Single substitutions in a minibinder against a DUF4864 domain-containing protein

Target, a DUF4864 domain-containing protein from Rhodobacterales: MRQTLLALTLSLSLGTAAFSQDNPIATTITDQIAALQADDFDTAFSYASPNIKRLFGTPERFGQMVRDGYPMVHRPAEVTMLDQSQRDGRILQRVMIRDQSGRVHMLAYQMIETDQGWQINGVQLLRAPEVGV

Starting binder, 76 residues: DEMLLPYARASFQSLEYALYDNEDEVEDEAIKRPIDAFEKAKEKYGNSDDEELRRELEELEPMYERMKRVYERRQQ

In silico complex, binder last:
């Protein structure tokens, strides 16, 4: 009598399909900020758009601009992604940054999509939201 | 210093979008800084023999003039 064993068709042992609705814009921004925190200006500059790369020329000049003009982006204590808007095929991502002194800054990141992925084409400081105590 | 023109250009480009979508949220100082940077660069490099610097100043002049008008209107 040749009754075979049950077929072990456990073909799907990896049912952990994480629904990664990754926000590639948010990932790009947080990855650049992490590189800036590490003073890895080569990596941080790689996320800059072609226009920003042309304007500053080198990672060192870009890093100097960030240190001098955007110290809250260079050394944030907390980073929070907020809403987005779109204009003329460009995305504005609002980002709230709390700096090391506890001051809150609101920023608008101009994002463009390139063959290299999403890149940062500009950053603008906005009025901080009103803080209730 | 050597970052004045790159800073002014990047800031003016960013401001044009921010003022369109978030005008009331843009602080006066955020407009004034790149204006001051451009004016300082023009003082330093306006008579330079470097043709590339003169061309960059000329290219930025329209953006500077627009941002200066925006800033001046806010001071009234």
């Amino acid at each position: 009598m040749r009754q075979t064993l049950l077929a072990l068709t456990l073909s799907l042992s990896l049912g952990t399909a994480a629904f990664s609705q990754d926000n590639p814009i948010a990932t790009t921004i947080t990855d650049q900020i992490a590189a800036l925190q590490a003073d890895d200006f080569d990596t941080a500059f790689s996320y800059a758009s072609p226009n920003i790369k042309r304007l500053f020329g080198t990672p060192e000049r870009f890093g100097q601009m960030v240190r001098d003009g955007y110290p809250m982006v260079h050394r944030p204590a907390e980073v929070t992604m907020l809403d987005q808007s779109q204009r003329d095929g460009r995305i504005l991502q609002r980002v709230m940054i709390r700096d090391q002194s506890g001051r809150v800054h609101m920023l608008a990141y101009q994002m463009i999509e390139t063959d290299q992925g999403w890149q940062i084409n500009g950053v603008q400081l906005l009025r901080a939201p009103e803080v209730g105590v | 210093d050597e970052m004045l023109l790159p800073y002014a250009r990047a800031s003016f480009q960013s401001l044009e979008y921010a003022l369109y979508d978030n005008e009331d949220e843009v602080e006066d100082e955020a407009i004034k800084r790149p204006i001051d940077a451009f004016e300082k660069a023009k003082e330093k490099y306006g008579n330079s023999d470097d043709e590339e610097l003169r061309r960059e100043l000329e290219e930025l002049e329209p953006m500077y003039e627009r941002m200066k008008r925006v800033y001046e209107r806010r001071q009234q």

The target site had a helical part, including N51, R54, L55, F56, R61, Q64 and M65, and a strand part, including S85, R87, R90, L92, R94 and G122 to L125, followed by the loop residues L126 and R127. It thus mixed nonpolar surface with many arginines. All structures and outcomes described here are model predictions, and none was tested experimentally. Each step made one change to the baseline, the best design up to that point. The starting binder had no reliable modelled position on the target, so its contacts could not be assigned.

The first step, A18G, removed a methyl group from binder helix 1. Computationally, the variant bound comparably to the baseline and was not kept. It too lacked a reliable placement, leaving the role of the methyl unclear.

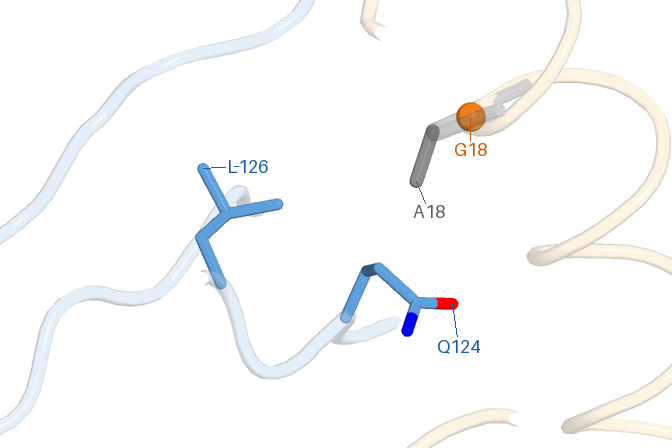
Binder change A18G near target Q124 and L126, with the old side chain gray, the new one orange and target residues blue. Throughout, dashed lines are the polar contacts of just the one model drawn; the discussion ignores those that don't recur across predictions.

E25Y replaced a binder loop acid, with no assignable partner, by an aromatic residue. This variant was predicted to attach less firmly and was dropped. Its placement remained uncertain, so no contact explained the loss.

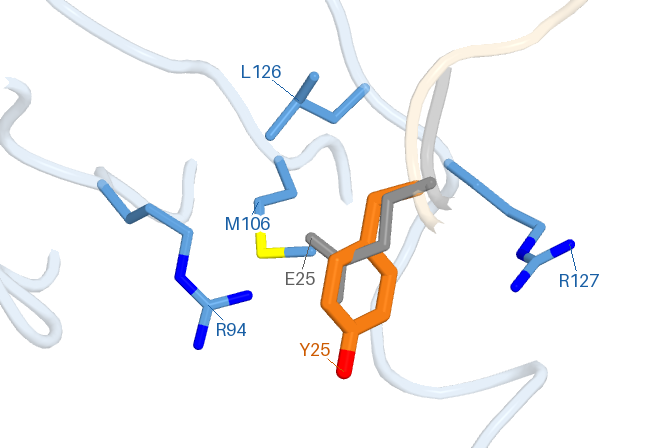
E25Y with target R94, M106, L126 and R127.

Y17E exchanged an aromatic residue in binder helix 1 for an acid. In the model, it left the binder about as sticky as before and was not adopted. With neither version reliably docked, the tie said little about what this position needed.

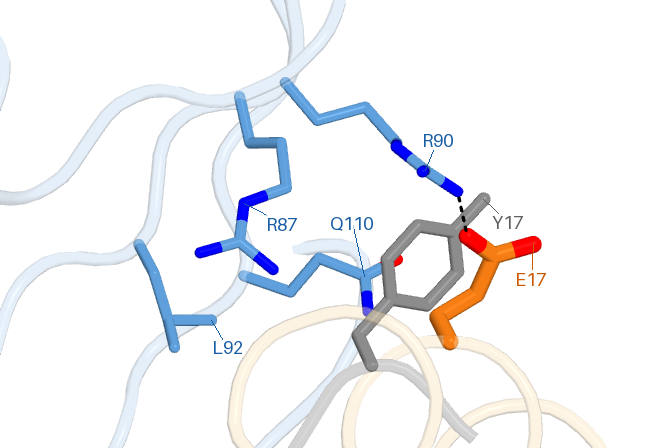
Y17E with target R87, R90, L92 and Q110.

E25F put a ring without a hydroxyl into the binder loop. Computed binding compared unfavorably with the baseline, and E25 stayed. There was again no dependable pose, but both aromatic replacements had removed a negative charge, a possible handicap against an arginine-rich site.

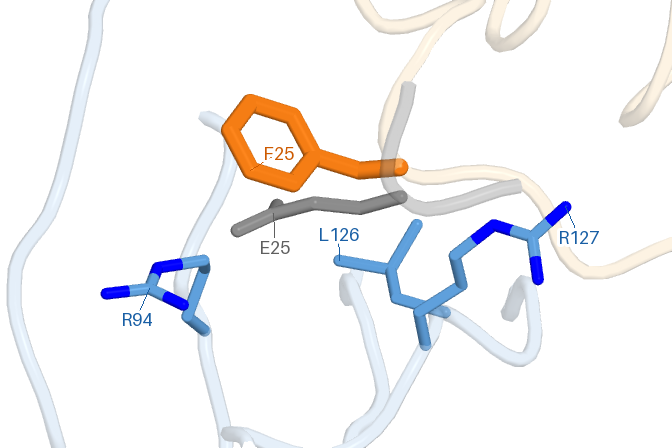
E25F with target R94, L126 and R127.

R9E reversed a charge in helix 1, where the arginine had no assignable contacts. The binder was predicted to attach more firmly, and this became the baseline. A credible pose now emerged, with E9 lying against target L55. Replacing a positive charge with a negative one plausibly eased the approach to the target's arginines.

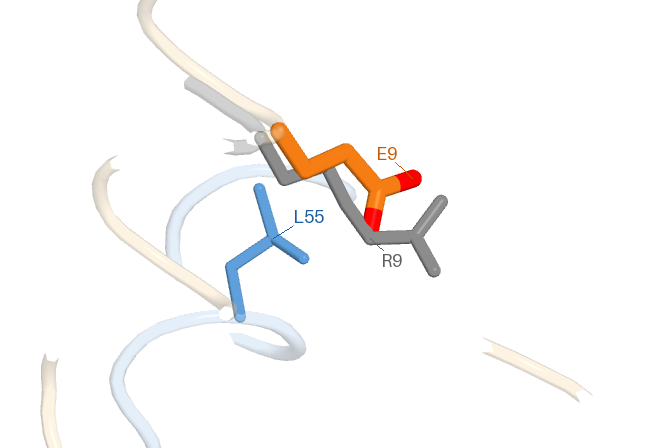
R9E with target L55.

P6N replaced a proline near the start of helix 1 that rested on target F56. The change made the modelled binder less sticky and was rejected. N6 touched L55 and hydrogen-bonded to its backbone, but no longer met F56. The polar bond apparently did not repay the loss of the nonpolar ring.

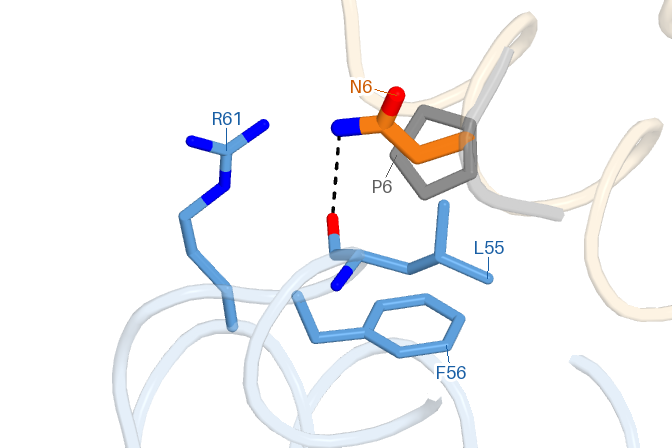
P6N with target L55, F56 and R61.

S14Y enlarged a helix 1 serine that only grazed target V123 and Q124. Computationally, the variant bound far less favorably than the baseline and was discarded. It could no longer be placed with confidence, suggesting that there was too little room for tyrosine against the target strand.

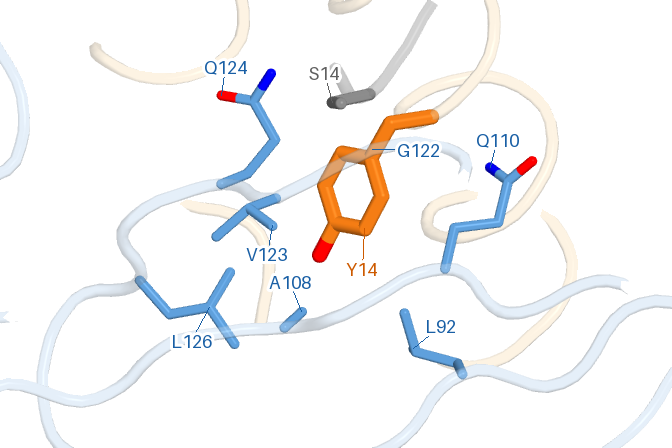
S14Y with target L92, Q110, V123, Q124 and nearby residues.

M3L altered a residue in the binder's N-terminal loop that lay against target R61 and M65. Firmer attachment was predicted, and the change was carried forward. L3 contacted R61 and Q64. Its branched, less flexible side chain may have settled more readily against the nonpolar stems of these residues.

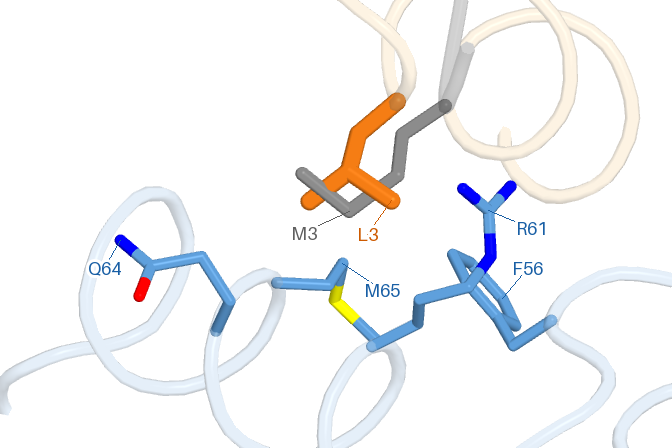
M3L with target F56, R61, Q64 and M65.

D21E lengthened a helix 1 acid that touched target R87 and formed a salt bridge with it. The model found the binder no more or less sticky, and D21 was retained. E21 kept the bridge and reached L92, but also came near the like-charged target D88, so gain and cost may have cancelled.

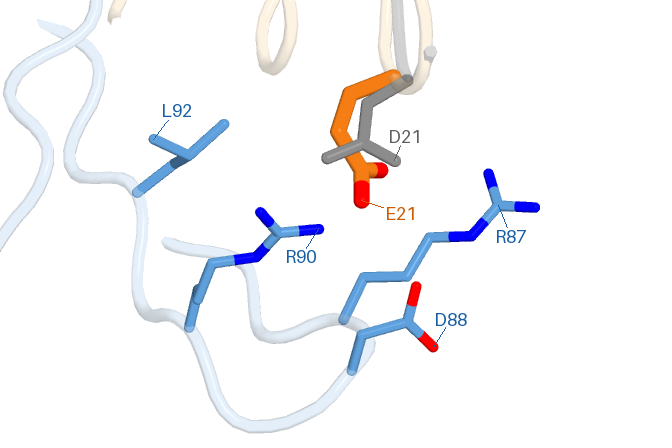
D21E with target R87, D88, R90 and L92.

A10R placed a long, charged side chain where a helix 1 alanine sat against target F56. Computed binding fell far below the baseline, and the variant was dropped. The pose became unreliable, probably because this close, nonpolar contact could accommodate neither the bulk nor the charge.

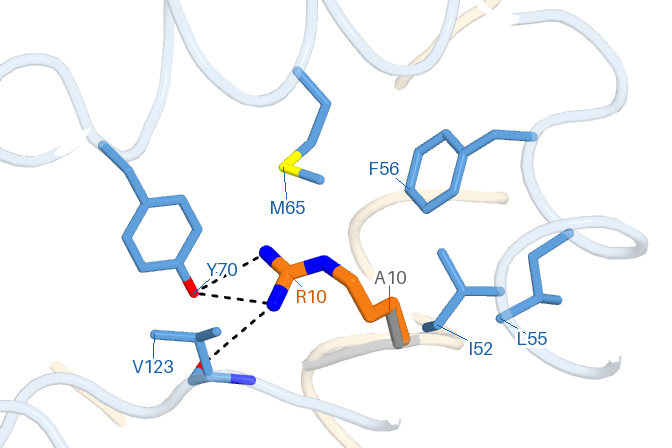
A10R with target I52, L55, F56, M65, Y70 and V123.

E2D shortened an N-terminal binder acid that formed a salt bridge with target R61. The binder was expected to attach more firmly, and it became the baseline. D2 made a backbone hydrogen bond with R61 in place of the bridge. That exchange did not clearly explain the gain.

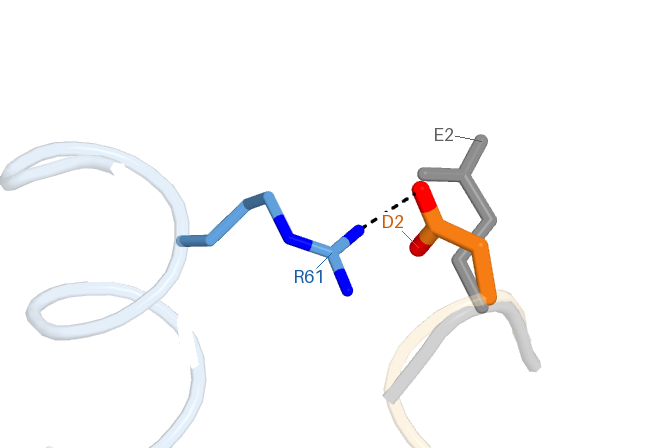
E2D with target R61.

P6D put an acid in place of the binder proline, which now touched both L55 and F56 of the target. In the model, it rendered the binder far less sticky and was rejected. D6 kept both contacts and formed a salt bridge with R61, while binder D2 lost its bond to that arginine. Elsewhere, binder R33 bonded to the backbone of target G69, and binder R74 approached the like-charged target R127. As with asparagine, a polar group seemed a poor substitute for proline on this nonpolar patch, and the ring's rigidity may also have mattered.

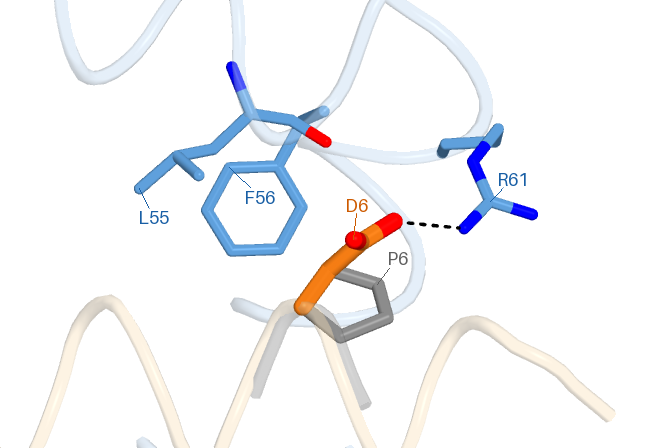
P6D with target L55, F56 and R61.

E9K reversed the charge of a binder glutamate that by now formed a salt bridge with target R54 as well as touching L55. Computationally, the variant bound unfavorably compared with the baseline, so E9 stayed. K9 still touched L55 but lost the bridge. Together with the earlier replacement of arginine, this pointed to a preference for negative charge beside R54.

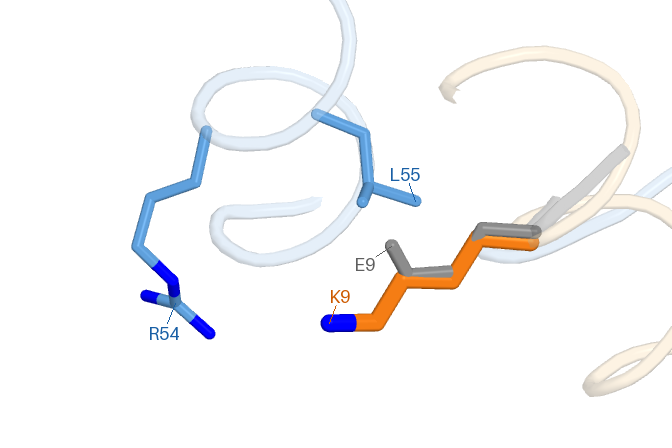
E9K with target R54 and L55.

Q13A truncated a helix 1 glutamine that hydrogen-bonded to target N51. Predicted attachment was less firm, and the change was not kept. A13 had no persistent partner, binder S14 lost its hydrogen bond to target Q124, and binder R74 came close to target R127. The glutamine may therefore have helped hold the neighboring helix in position.

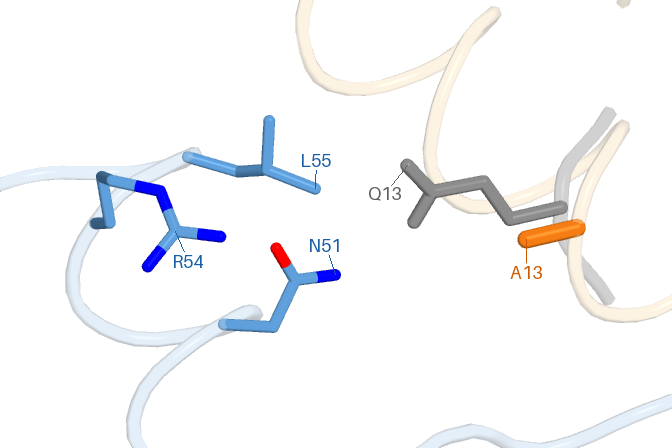
Q13A with target N51, R54 and L55.

E25H replaced the binder loop glutamate, which now formed a salt bridge with target R94, touched L126 and shared a backbone hydrogen bond with R127. The modelled binder became far less sticky and was discarded. H25 kept the latter two contacts but lost the bridge. Binder D21 also lost its bridge to R87, although binder R33 gained a bond to the G69 backbone. Histidine, tyrosine and phenylalanine had all fared worse than glutamate, consistent with a need for an acid facing R94.

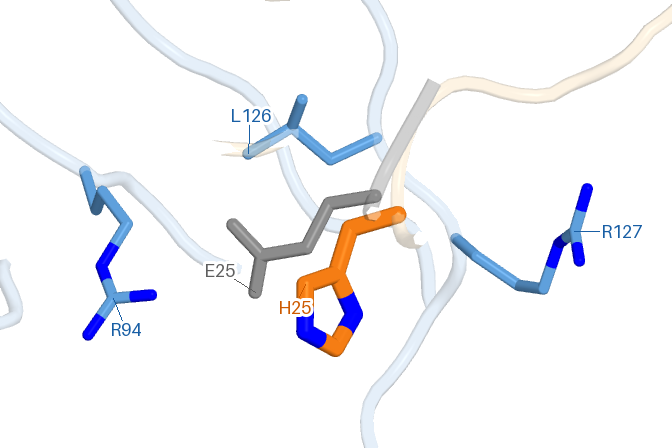
E25H with target R94, L126 and R127.

E27A trimmed another binder loop glutamate, which lay against target R127 and formed a salt bridge with it. Computed binding compared favorably with the baseline, and the change was adopted. A27 gave up the bridge but touched L125 and L126 and made a backbone-to-backbone hydrogen bond with L125. Binder S11 gained a backbone hydrogen bond to target Q124, S14 rested against Q124, and Y17 bonded to the backbone of target R90, while D2 lost its bond to R61. The smaller side chain probably let the loop lie closer to the strand edge.

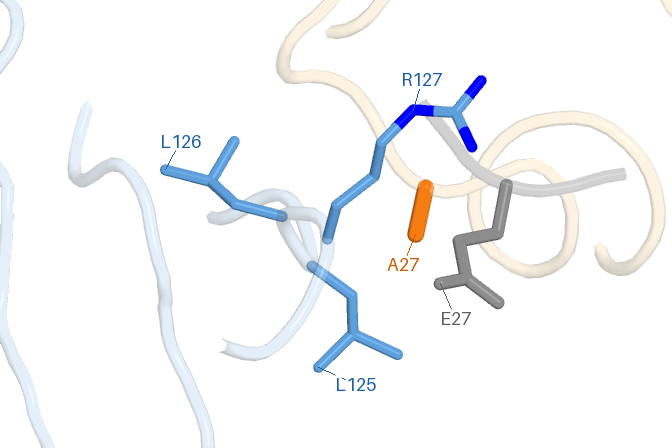
E27A with target L125, L126 and R127.

D21E was then made on this baseline, in which the aspartate hydrogen-bonded to target S85, formed salt bridges with R87 and R94, and touched L92. The binder was predicted to attach with about equal firmness, and D21 remained. E21 kept S85, L92 and the R94 bridge, but touched R87 without bridging it, while binder Y20 gained a backbone hydrogen bond to R87. Either acid appeared to suit this position.

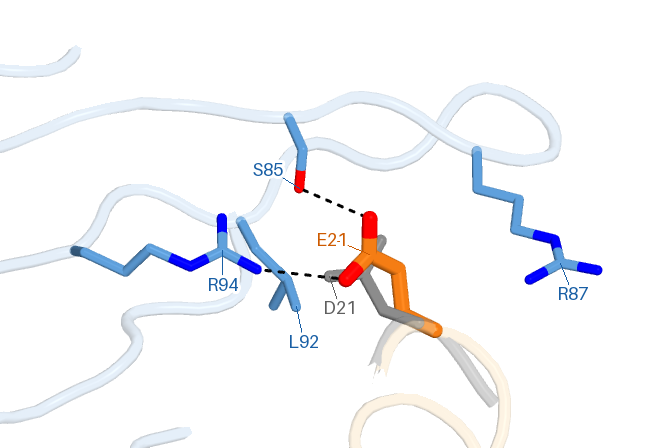
D21E with target S85, R87, L92 and R94.

The best design combined E2D, M3L, R9E and E27A. Its predicted binding was far better than that of the start, and its interface was modelled with confidence.

Final binder: DDLLLPYAEASFQSLEYALYDNEDEVADEAIKRPIDAFEKAKEKYGNSDDEELRRELEELEPMYERMKRVYERRQQ

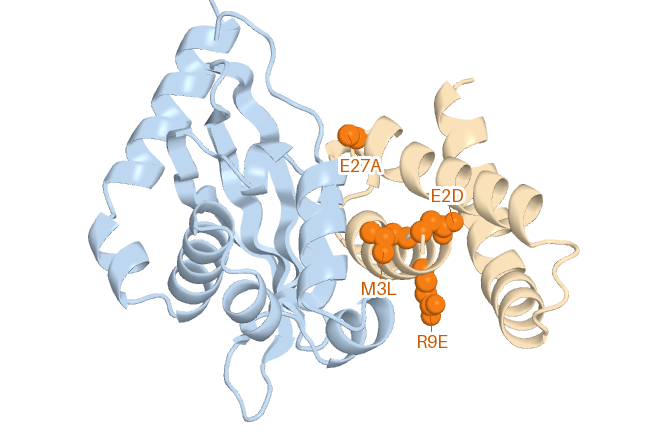
The final complex, with the target pale blue, the binder pale orange and side chains that differ from the start as orange spheres.

Against this target, the predictions favored acids facing particular arginines: binder E9 at R54, E25 at R94, and either aspartate or glutamate at position 21 between R87 and R94. On the helical part of the site, they favored leucine at binder position 3, proline at 6 and alanine at 10 over target M65, L55 and F56, with glutamine at 13 reaching N51. Along the strands, they favored small residues, namely serine at 14 against Q124 and alanine at 27, whose backbone paired with L125. Binder Y17 lay across R87, R90, L92 and Q110, and D1 and D28 formed salt bridges with R61 and R127, although no step established the value of these contacts.

The predictions argued against bulky residues at binder positions 10 and 14, polar replacements for P6, positive charge at 9, truncation of Q13 and aromatic rings in place of E25. They also cautioned against judging a change by its salt bridges alone, since P6D added one and fared far worse, whereas E2D and E27A each gave one up and improved predicted binding.